# Nanobody mutations at the interface with a Parcubacteria antitoxin domain

The target was an antitoxin Xre/MbcA/ParS-like toxin-binding domain-containing protein from the unclassified Parcubacteria group, possibly represented here by a single domain.

Target sequence: MCEIEGGPPRSPEQVEFLTRITNCLSGTYNSKGILEWFFRAREELKGKSPADILFANSDWKPENPEPQLILQLAQSLCGPGDST

Starting nanobody: QVQLQESGGGLVQPGGSLRLSCAASGLTFDLYPMSWYRQAPGKERELVATTLNTGGFIQYADSVKGRFTISRDNAKNTVSLQMNSLKPEDTAVYYCNLLSLTEGGLLEYWGQGTQVTVSS

Folding the sequences together gives this model.
């Protein structure tokens, strides 16, 4: 669960979505690498970083195009949420 | 308990400079990104600058590159934003942010914000 002080509120769906992303990244990166990944500018996001989309504001939904692109980028490192 | 406290905002003329500071209290944060975001009236909050524990990971928004410099003093858990060549479009509330990752997920910490106003 995200602990938030002074920032935009996060819905349970947003928290679950962020958890899916970090779980995918953890197969490739340690904590520092995961955090850096969120701040890297992406051409797929028209020069924005995942942090610009996911952390700067709270009005996005997981099914919106930009969050889905971010998930796809993360899934290239872990595959689509299939259990093993 | 982690707390972030911003300072250094104010009113300045175009072309002027300001230096913002953000002090973190609680656990050490030299392994986690500390960032500045800003929100102008009627606009979405946007990322301005980010730094991680060394000088090796620093990112700036294109609109501030060459004018703003983020720096970090890990001994004092402080991040600063030196803002030079200020323009009216830099007018916003500036928020300090710290992002950490635990086994329970991402944790976000935000300051209360400091107003920067650039007007002639």
């Amino acid at each position: 669960m995200c602990e938030i002080e002074g920032g935009p509120p996060r819905s349970p769906e947003q928290v679950e979505f962020l958890t899916r992303i970090t779980n995918c990244l953890s197969g490739t990166y340690n904590s520092k690498g995961i955090l850096e990944w969120f701040f890297r500018a992406r051409e797929e996001l028209k020069g924005k970083s995942p942090a610009d989309i996911l952390f700067a504001n709270s009005d996005w939904k997981p099914e919106n195009p930009e969050p889905q692109l971010i998930l796809q980028l993360a899934q290239s490192l872990c595959g689509p949420g299939d259990s093993t | 308990q982690v707390q972030l406290q911003e300072s250094g905002g104010g009113l300045v003329q175009p072309g002027g400079s300001l230096r913002l500071s953000c002090a973190a209290s609680g656990l050490t944060f030299d392994l986690y990104p500390m960032s500045w975001y800003r929100q102008a009236p009627g606009k979405e909050r946007e990322l301005v600058a980010t730094t991680l524990n060394t000088g090796g990971f620093i990112q700036y928004a294109d609109s501030v590159k060459g004018r703003f410099t983020i720096s970090r003093d890990n001994a004092k858990n402080t991040v600063s934003l030196q803002m030079n060549s200020l323009k009216p479009e830099d007018t916003a509330v500036y928020y300090c942010n710290l992002l950490s990752l635990t086994e329970g997920g991402l944790l976000e910490y935000w300051g209360q914000g400091t107003q920067v106003t650039v007007s002639s």

The site on the target comprised a helical surface bearing Thr22, Leu35, Phe39 and Phe55, a short strand from Glu3 to Glu5, and neighbouring loops. Residues are numbered sequentially along each chain, not by an antibody scheme. All structures and changes in binding were computed, not measured. Each variant was compared with the parent sequence, meaning the best design up to that point.

## 1. L99M/E108D

L99M/E108D scored below the parent sequence. In CDR3, Leu99 had packed against the target's Leu35, Phe39 and Phe55, whereas methionine reached only Phe55. Asp108 kept the salt bridge to target Arg10 but lost glutamate's packing on Ile4 and Phe55 and its backbone hydrogen bond with Glu3. The binder's Trp110 also lost its backbone bond with target Glu5. The salt bridge apparently could not make up for these losses.

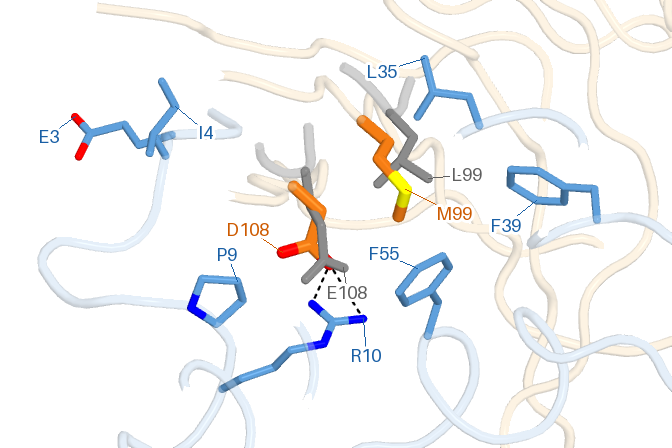
L99M/E108D near target Arg10, Leu35, Phe39 and Phe55, with old side chains gray, new ones orange and target residues blue. Here and below, any dashes link polar atoms that lie close in one sampled model; a bond that most other predictions lack is treated as absent in the text.

## 2. L52G/F57Y

With L52G/F57Y, predicted binding was far weaker, and no reliable pose emerged. In the parent's CDR2, Leu52 lay against the target's Lys32 and Glu36, and Phe57 against Glu36 and Phe39. Glycine removed one side chain and tyrosine added a hydroxyl to the other, either of which could have unsettled this patch.

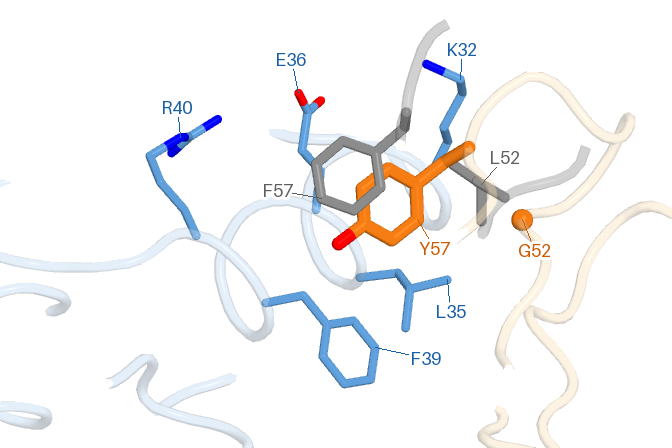
L52G/F57Y beside target Lys32, Glu36 and Phe39.

## 3. L106Y/L107M

L106Y/L107M scored far below the parent, and the nanobody shifted on the target. Leu106 of CDR3 had nestled among the target's Thr22, Phe38 and Phe55, but tyrosine met only Leu18. Met107 found no stable partner where leucine had touched target Cys2 and Glu3. The tyrosine ring may have been too large for the space that leucine filled.

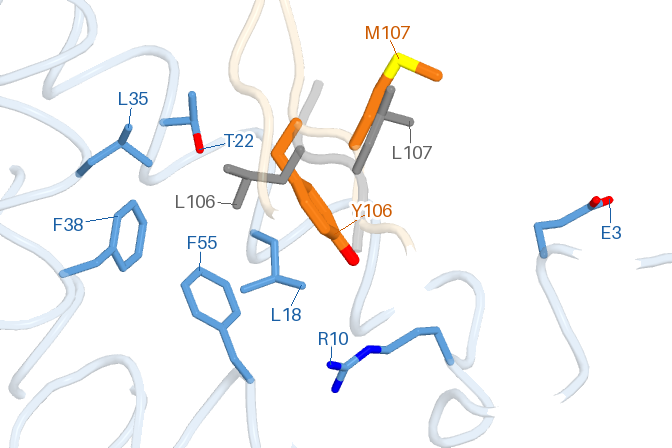
L106Y/L107M with target Glu3, Leu18, Thr22, Phe38 and Phe55.

## 4. G104S/G105R/E108M

G104S/G105R/E108M strengthened predicted binding and became the parent sequence. Replacing a glycine that only grazed the target, Ser104 formed hydrogen bonds with its Thr22 and Asn23, while Arg105 brushed Cys2 and Glu3. Met108 kept the packing on target Phe55 but gave up the Arg10 salt bridge, the Ile4 contact and the Glu3 backbone bond. The new hydrogen bonds, or a less flexible CDR3 with two glycines gone, may have outweighed those losses.

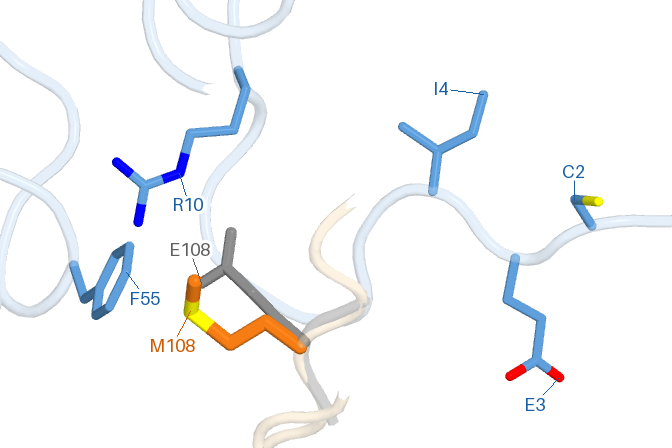
E108M near target Glu3, Ile4, Arg10 and Phe55.

## 5. T50Y/L99F/Y109F

Predicted binding fell sharply with T50Y/L99F/Y109F. Tyr50 in CDR2 added a hydrogen bond to the backbone of target Phe39, and Phe99 retained all of leucine's partners. However, the framework's Leu47 lost its hold on target Phe39 and Asp52, suggesting that two new rings crowded the area. Phe109 also lost tyrosine's hydrogen bond to target Glu3 and rested on Glu5 instead.

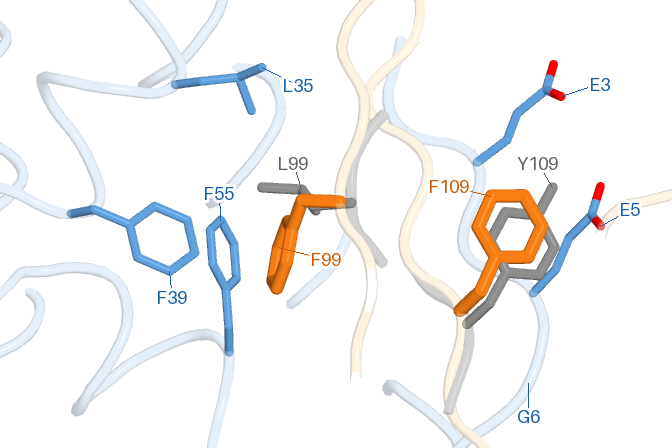
L99F/Y109F with target Glu3, Glu5, Leu35, Phe39 and Phe55.

## 6. S35F/L101F/S104T

S35F/L101F/S104T scored far below the parent and could not be placed on the target with confidence. Ser35 of CDR1 had only skimmed target Phe39, Leu101 had packed on the helical surface around Ile34, and Ser104 had bonded to Thr22 and Asn23. All three mutations added bulk, but without a pose the cause remained unclear.

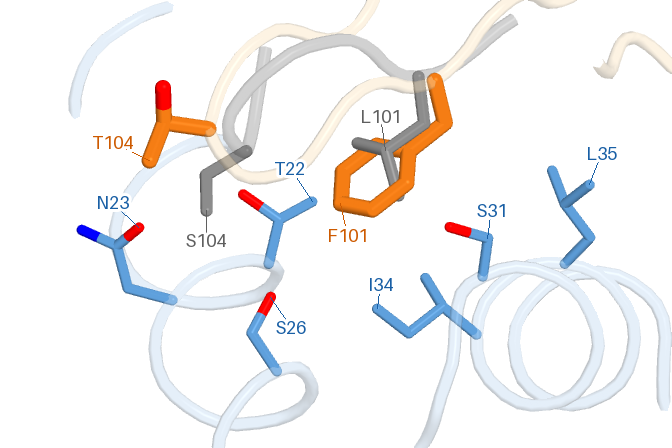
L101F/S104T near target Thr22, Asn23, Ser31, Ile34 and Leu35.

## 7. P33A/L107Y

Predicted binding was stronger for P33A/L107Y, and both mutations were carried forward. Ala33 in CDR1 kept proline's contact with target Phe39 but not with Leu35, and Tyr107 only grazed target Glu3, on which leucine had packed. Elsewhere, the binder's Thr54 settled against target Lys32, while Ser104 lost its bond to Asn23. These contacts did not readily explain the gain.

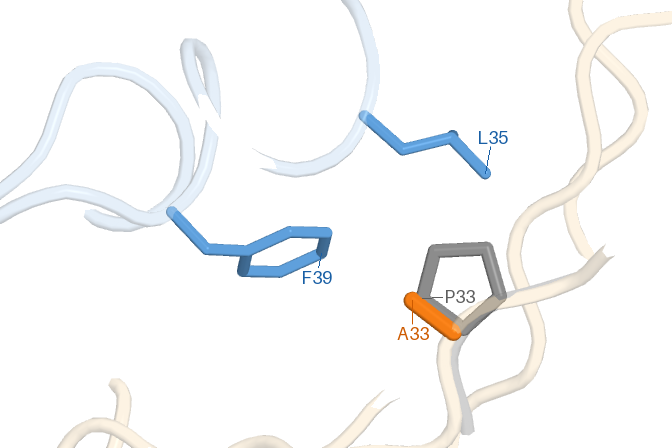
P33A beside target Leu35 and Phe39.

## 8. A33W/L52H/T54D

A33W/L52H/T54D weakened predicted binding greatly. Trp33 spread over the target's Leu35, Glu36 and Phe39, where alanine had touched only Phe39. Yet His52 lost leucine's packing on target Glu36, Asp54 left Lys32, and the binder's Leu31 came away from target Leu35. The large indole may have gained its contacts at its neighbours' expense, though the two polar CDR2 mutations could also have been responsible.

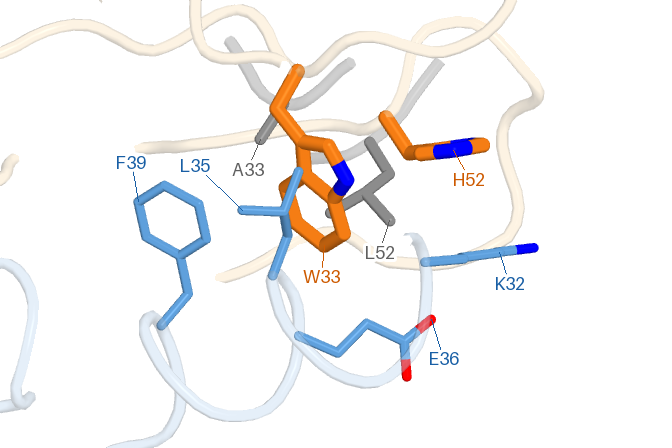
A33W/L52H with target Lys32, Leu35, Glu36 and Phe39.

## 9. S35F/M108S

S35F/M108S also scored far below the parent. Phe35 packed on target Phe39, but Ser108 was too short to reproduce methionine's packing on Ile4 and Phe55. The framework's Arg45 lost its backbone bond to target Asn57. This was another poor result with phenylalanine at binder position 35, hinting that a ring there pushed the surfaces out of register.

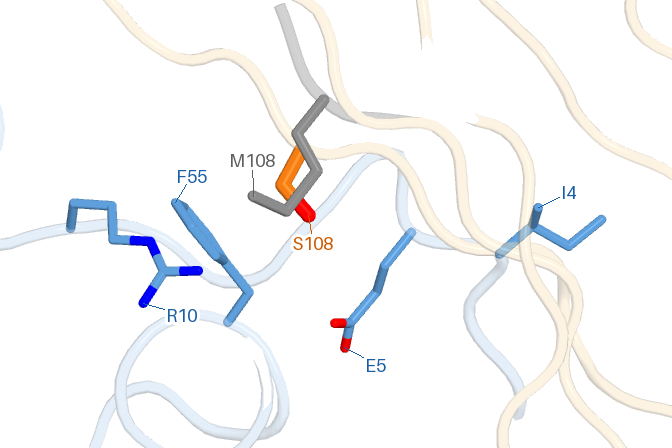
M108S near target Ile4, Glu5, Arg10 and Phe55.

## 10. S35P/F57I

The parent sequence scored above S35P/F57I. Pro35 packed on target Phe39, which serine had hardly reached, while Ile57 kept Glu36 but lost Phe39. Giving up the contact between two aromatic rings was one plausible cost. Another was proline, which lacks a backbone NH and tends to disrupt strands.

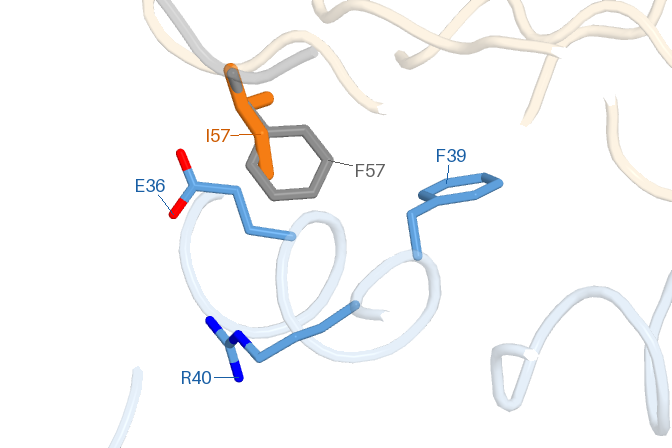
F57I beside target Glu36, Phe39 and Arg40.

## 11. L99V/M108S

L99V/M108S left predicted binding about the same, and the parent was retained. Val99 held on to the target's Phe39 and Phe55 but no longer reached Leu35. Ser108 merely skimmed the target strand in place of packing on Ile4 and Phe55. Since serine was tolerated here, the large drop in variant 9 probably owed more to S35F.

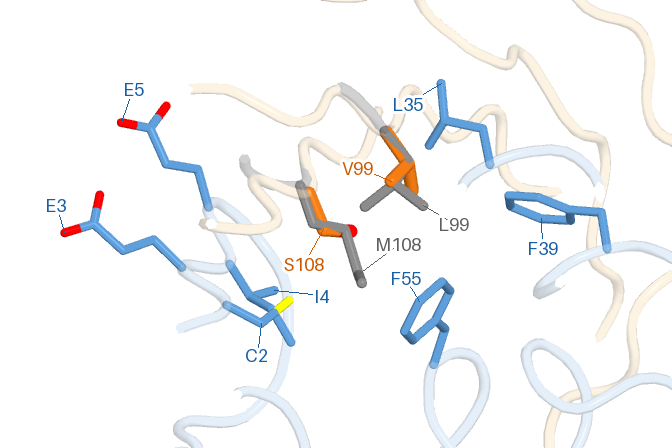
L99V/M108S with target Ile4, Leu35, Phe39 and Phe55.

## 12. L31F/F57L/Y109F

For L31F/F57L/Y109F, predicted binding was weaker. Leu31 of CDR1 had packed on the target's Ser31, Lys32 and Leu35, but phenylalanine made only glancing contact there. Leu57 still met target Glu36 and Phe39, and Phe109 still met Glu5. The looser CDR1 fit may have mattered, as may the loss of a flat aromatic face at position 57.

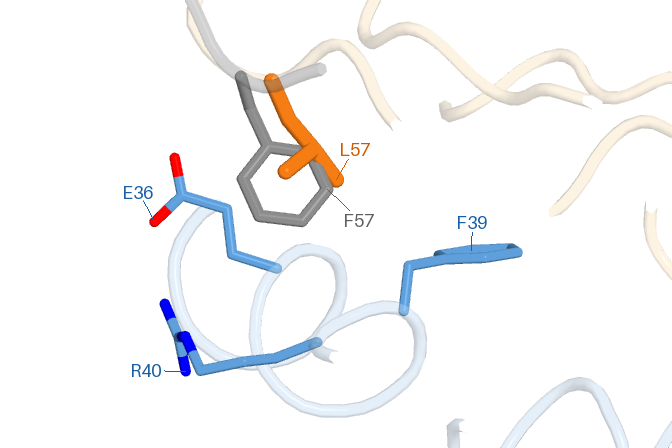
F57L beside target Glu36, Phe39 and Arg40.

## 13. L101V/M108Q

L101V/M108Q scored level with the parent and was not adopted. Val101 stayed on target Ile34, added Leu35 and exchanged packing on Ser31 for a backbone hydrogen bond. Gln108 replaced methionine's packing with hydrogen bonds to target Arg10 and the backbones of Glu3, Glu5 and Phe55. Polar groups must shed water to form such bonds, which may explain the lack of net gain.

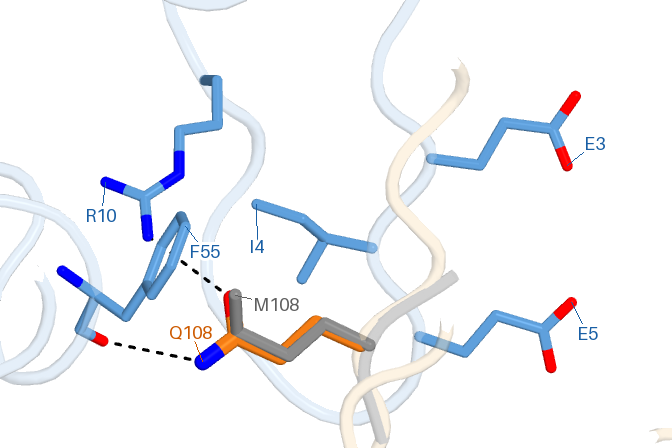
M108Q with target Glu3, Ile4, Glu5, Arg10 and Phe55.

## 14. L52R/L101I/S104R

Predicted binding declined with L52R/L101I/S104R. Arg52 formed a salt bridge with target Glu36 but also brought its positive charge close to Lys32, so repulsion may have offset the attraction. Ile101 kept leucine's partners and added target Leu35. Arg104 hydrogen-bonded to target Ser26, where serine had by now been almost free of contact, but the nearby Leu106 lost its packing on target Thr22.

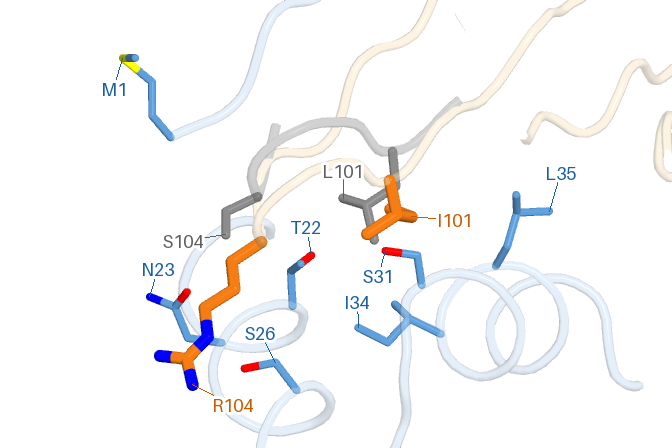
L101I/S104R near target Thr22, Ser26, Ser31, Ile34 and Leu35.

## 15. F57I/L99P/L106Y

F57I/L99P/L106Y fell far below the parent, with no dependable pose. The mutations removed Phe57 and Leu99 from the target's Phe39 patch and replaced Leu106, which had packed on Cys2, Thr22 and Phe55. Proline may also have distorted CDR3. Both F57I and L106Y had appeared in lower-scoring variants already, so no single cause stood out.

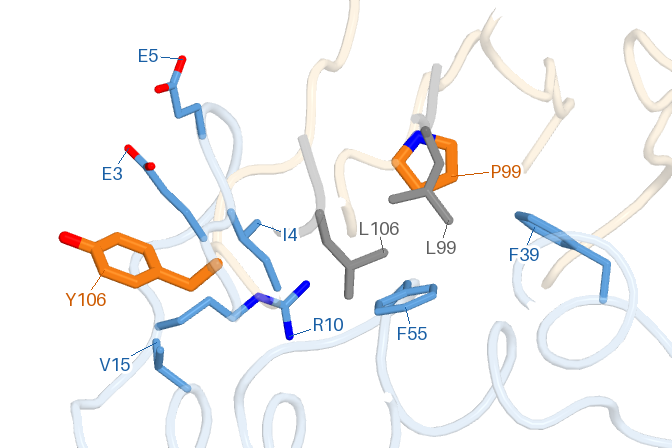
L99P/L106Y laid onto the parent's pose, with target Ile4, Arg10, Phe39 and Phe55.

## 16. L101F/Y107P

L101F/Y107P scored above the parent and replaced it. Phe101 covered the target's Thr22, Ser31, Ile34 and Leu35, where leucine had been reaching only Ser31 and Ile34. Pro107, like tyrosine, made little contact, but it may have stiffened CDR3, and the adjacent Leu106 gained a backbone bond to target Arg10. Phenylalanine evidently could fit at position 101, again pointing to S35F as a likely problem in variant 6.

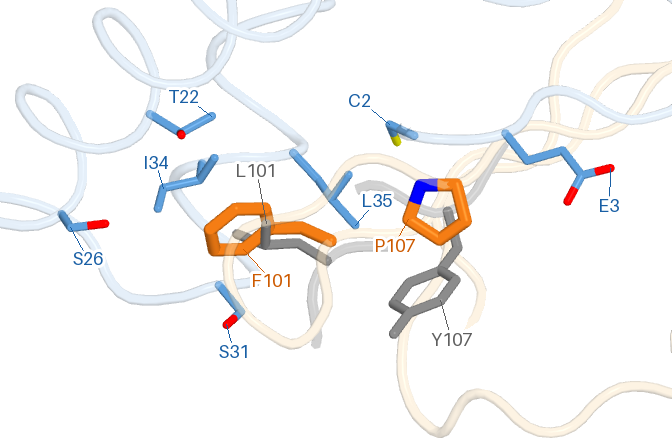
L101F/Y107P with target Glu3, Thr22, Ser31, Ile34 and Leu35.

## 17. T50W/F57R/S100E

T50W/F57R/S100E made predicted binding much weaker and shifted the pose. Trp50 added target Glu36 to threonine's contact with Phe39. Arg57 formed a salt bridge with Glu36 but lost phenylalanine's packing on Phe39 and Arg40, and Glu100 found no partner where serine had grazed target Leu35. The framework's Arg45 lost its bonds to target Ala56 and Asn57. As with tyrosine, a large ring at position 50 may have displaced the framework.

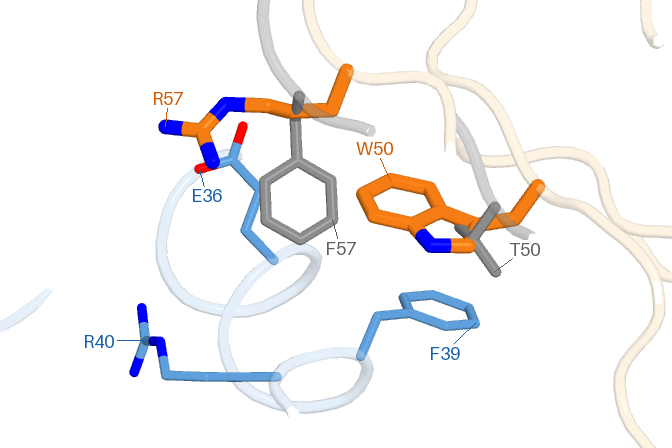
T50W/F57R beside target Glu36, Phe39 and Arg40.

## The best design and what the target favored

Variant 16 was the best overall. It carried P33A/L101F/G104S/G105R/L107P/E108M, scored far above the starting nanobody and had a confidently predicted interface.

Final sequence: QVQLQESGGGLVQPGGSLRLSCAASGLTFDLYAMSWYRQAPGKERELVATTLNTGGFIQYADSVKGRFTISRDNAKNTVSLQMNSLKPEDTAVYYCNLLSFTESRLPMYWGQGTQVTVSS

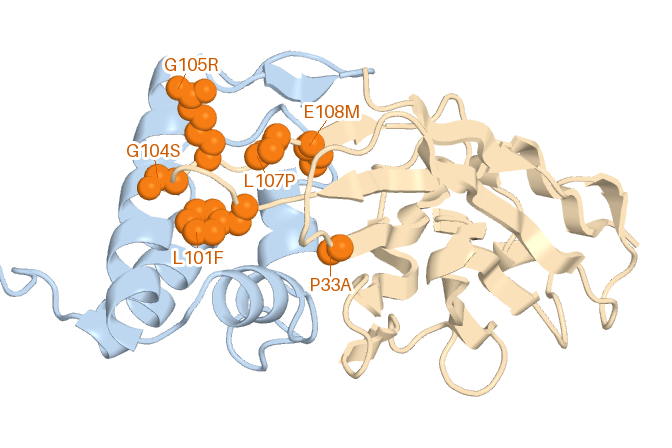
The final complex, with the target pale blue, the binder pale orange and side chains that differ from the start as orange spheres.

The predictions favored close hydrophobic packing on the target's Leu35, Phe39 and Phe55, although no mutation was tested alone. Around Phe39, that meant the binder's Leu47, Phe57 and Leu99 (or valine), with small residues at positions 33, 35 and 50. Leu31 and Leu52 covered the target helix around Lys32. In CDR3, Phe101 suited the patch around target Ile34, and Leu106 suited the space among Leu18, Thr22, Phe38 and Phe55. Framework Arg45 and Trp110 added backbone hydrogen bonds to target Asn57 and Glu5.

Position 108 was more permissive, accepting methionine, glutamine or serine with no need for a salt bridge to target Arg10. Position 107 needed little direct contact. The predictions argued against large rings at binder positions 33, 35, 50 and 106, against replacing Leu52 or Phe57, and against trading their packing for a salt bridge to target Glu36.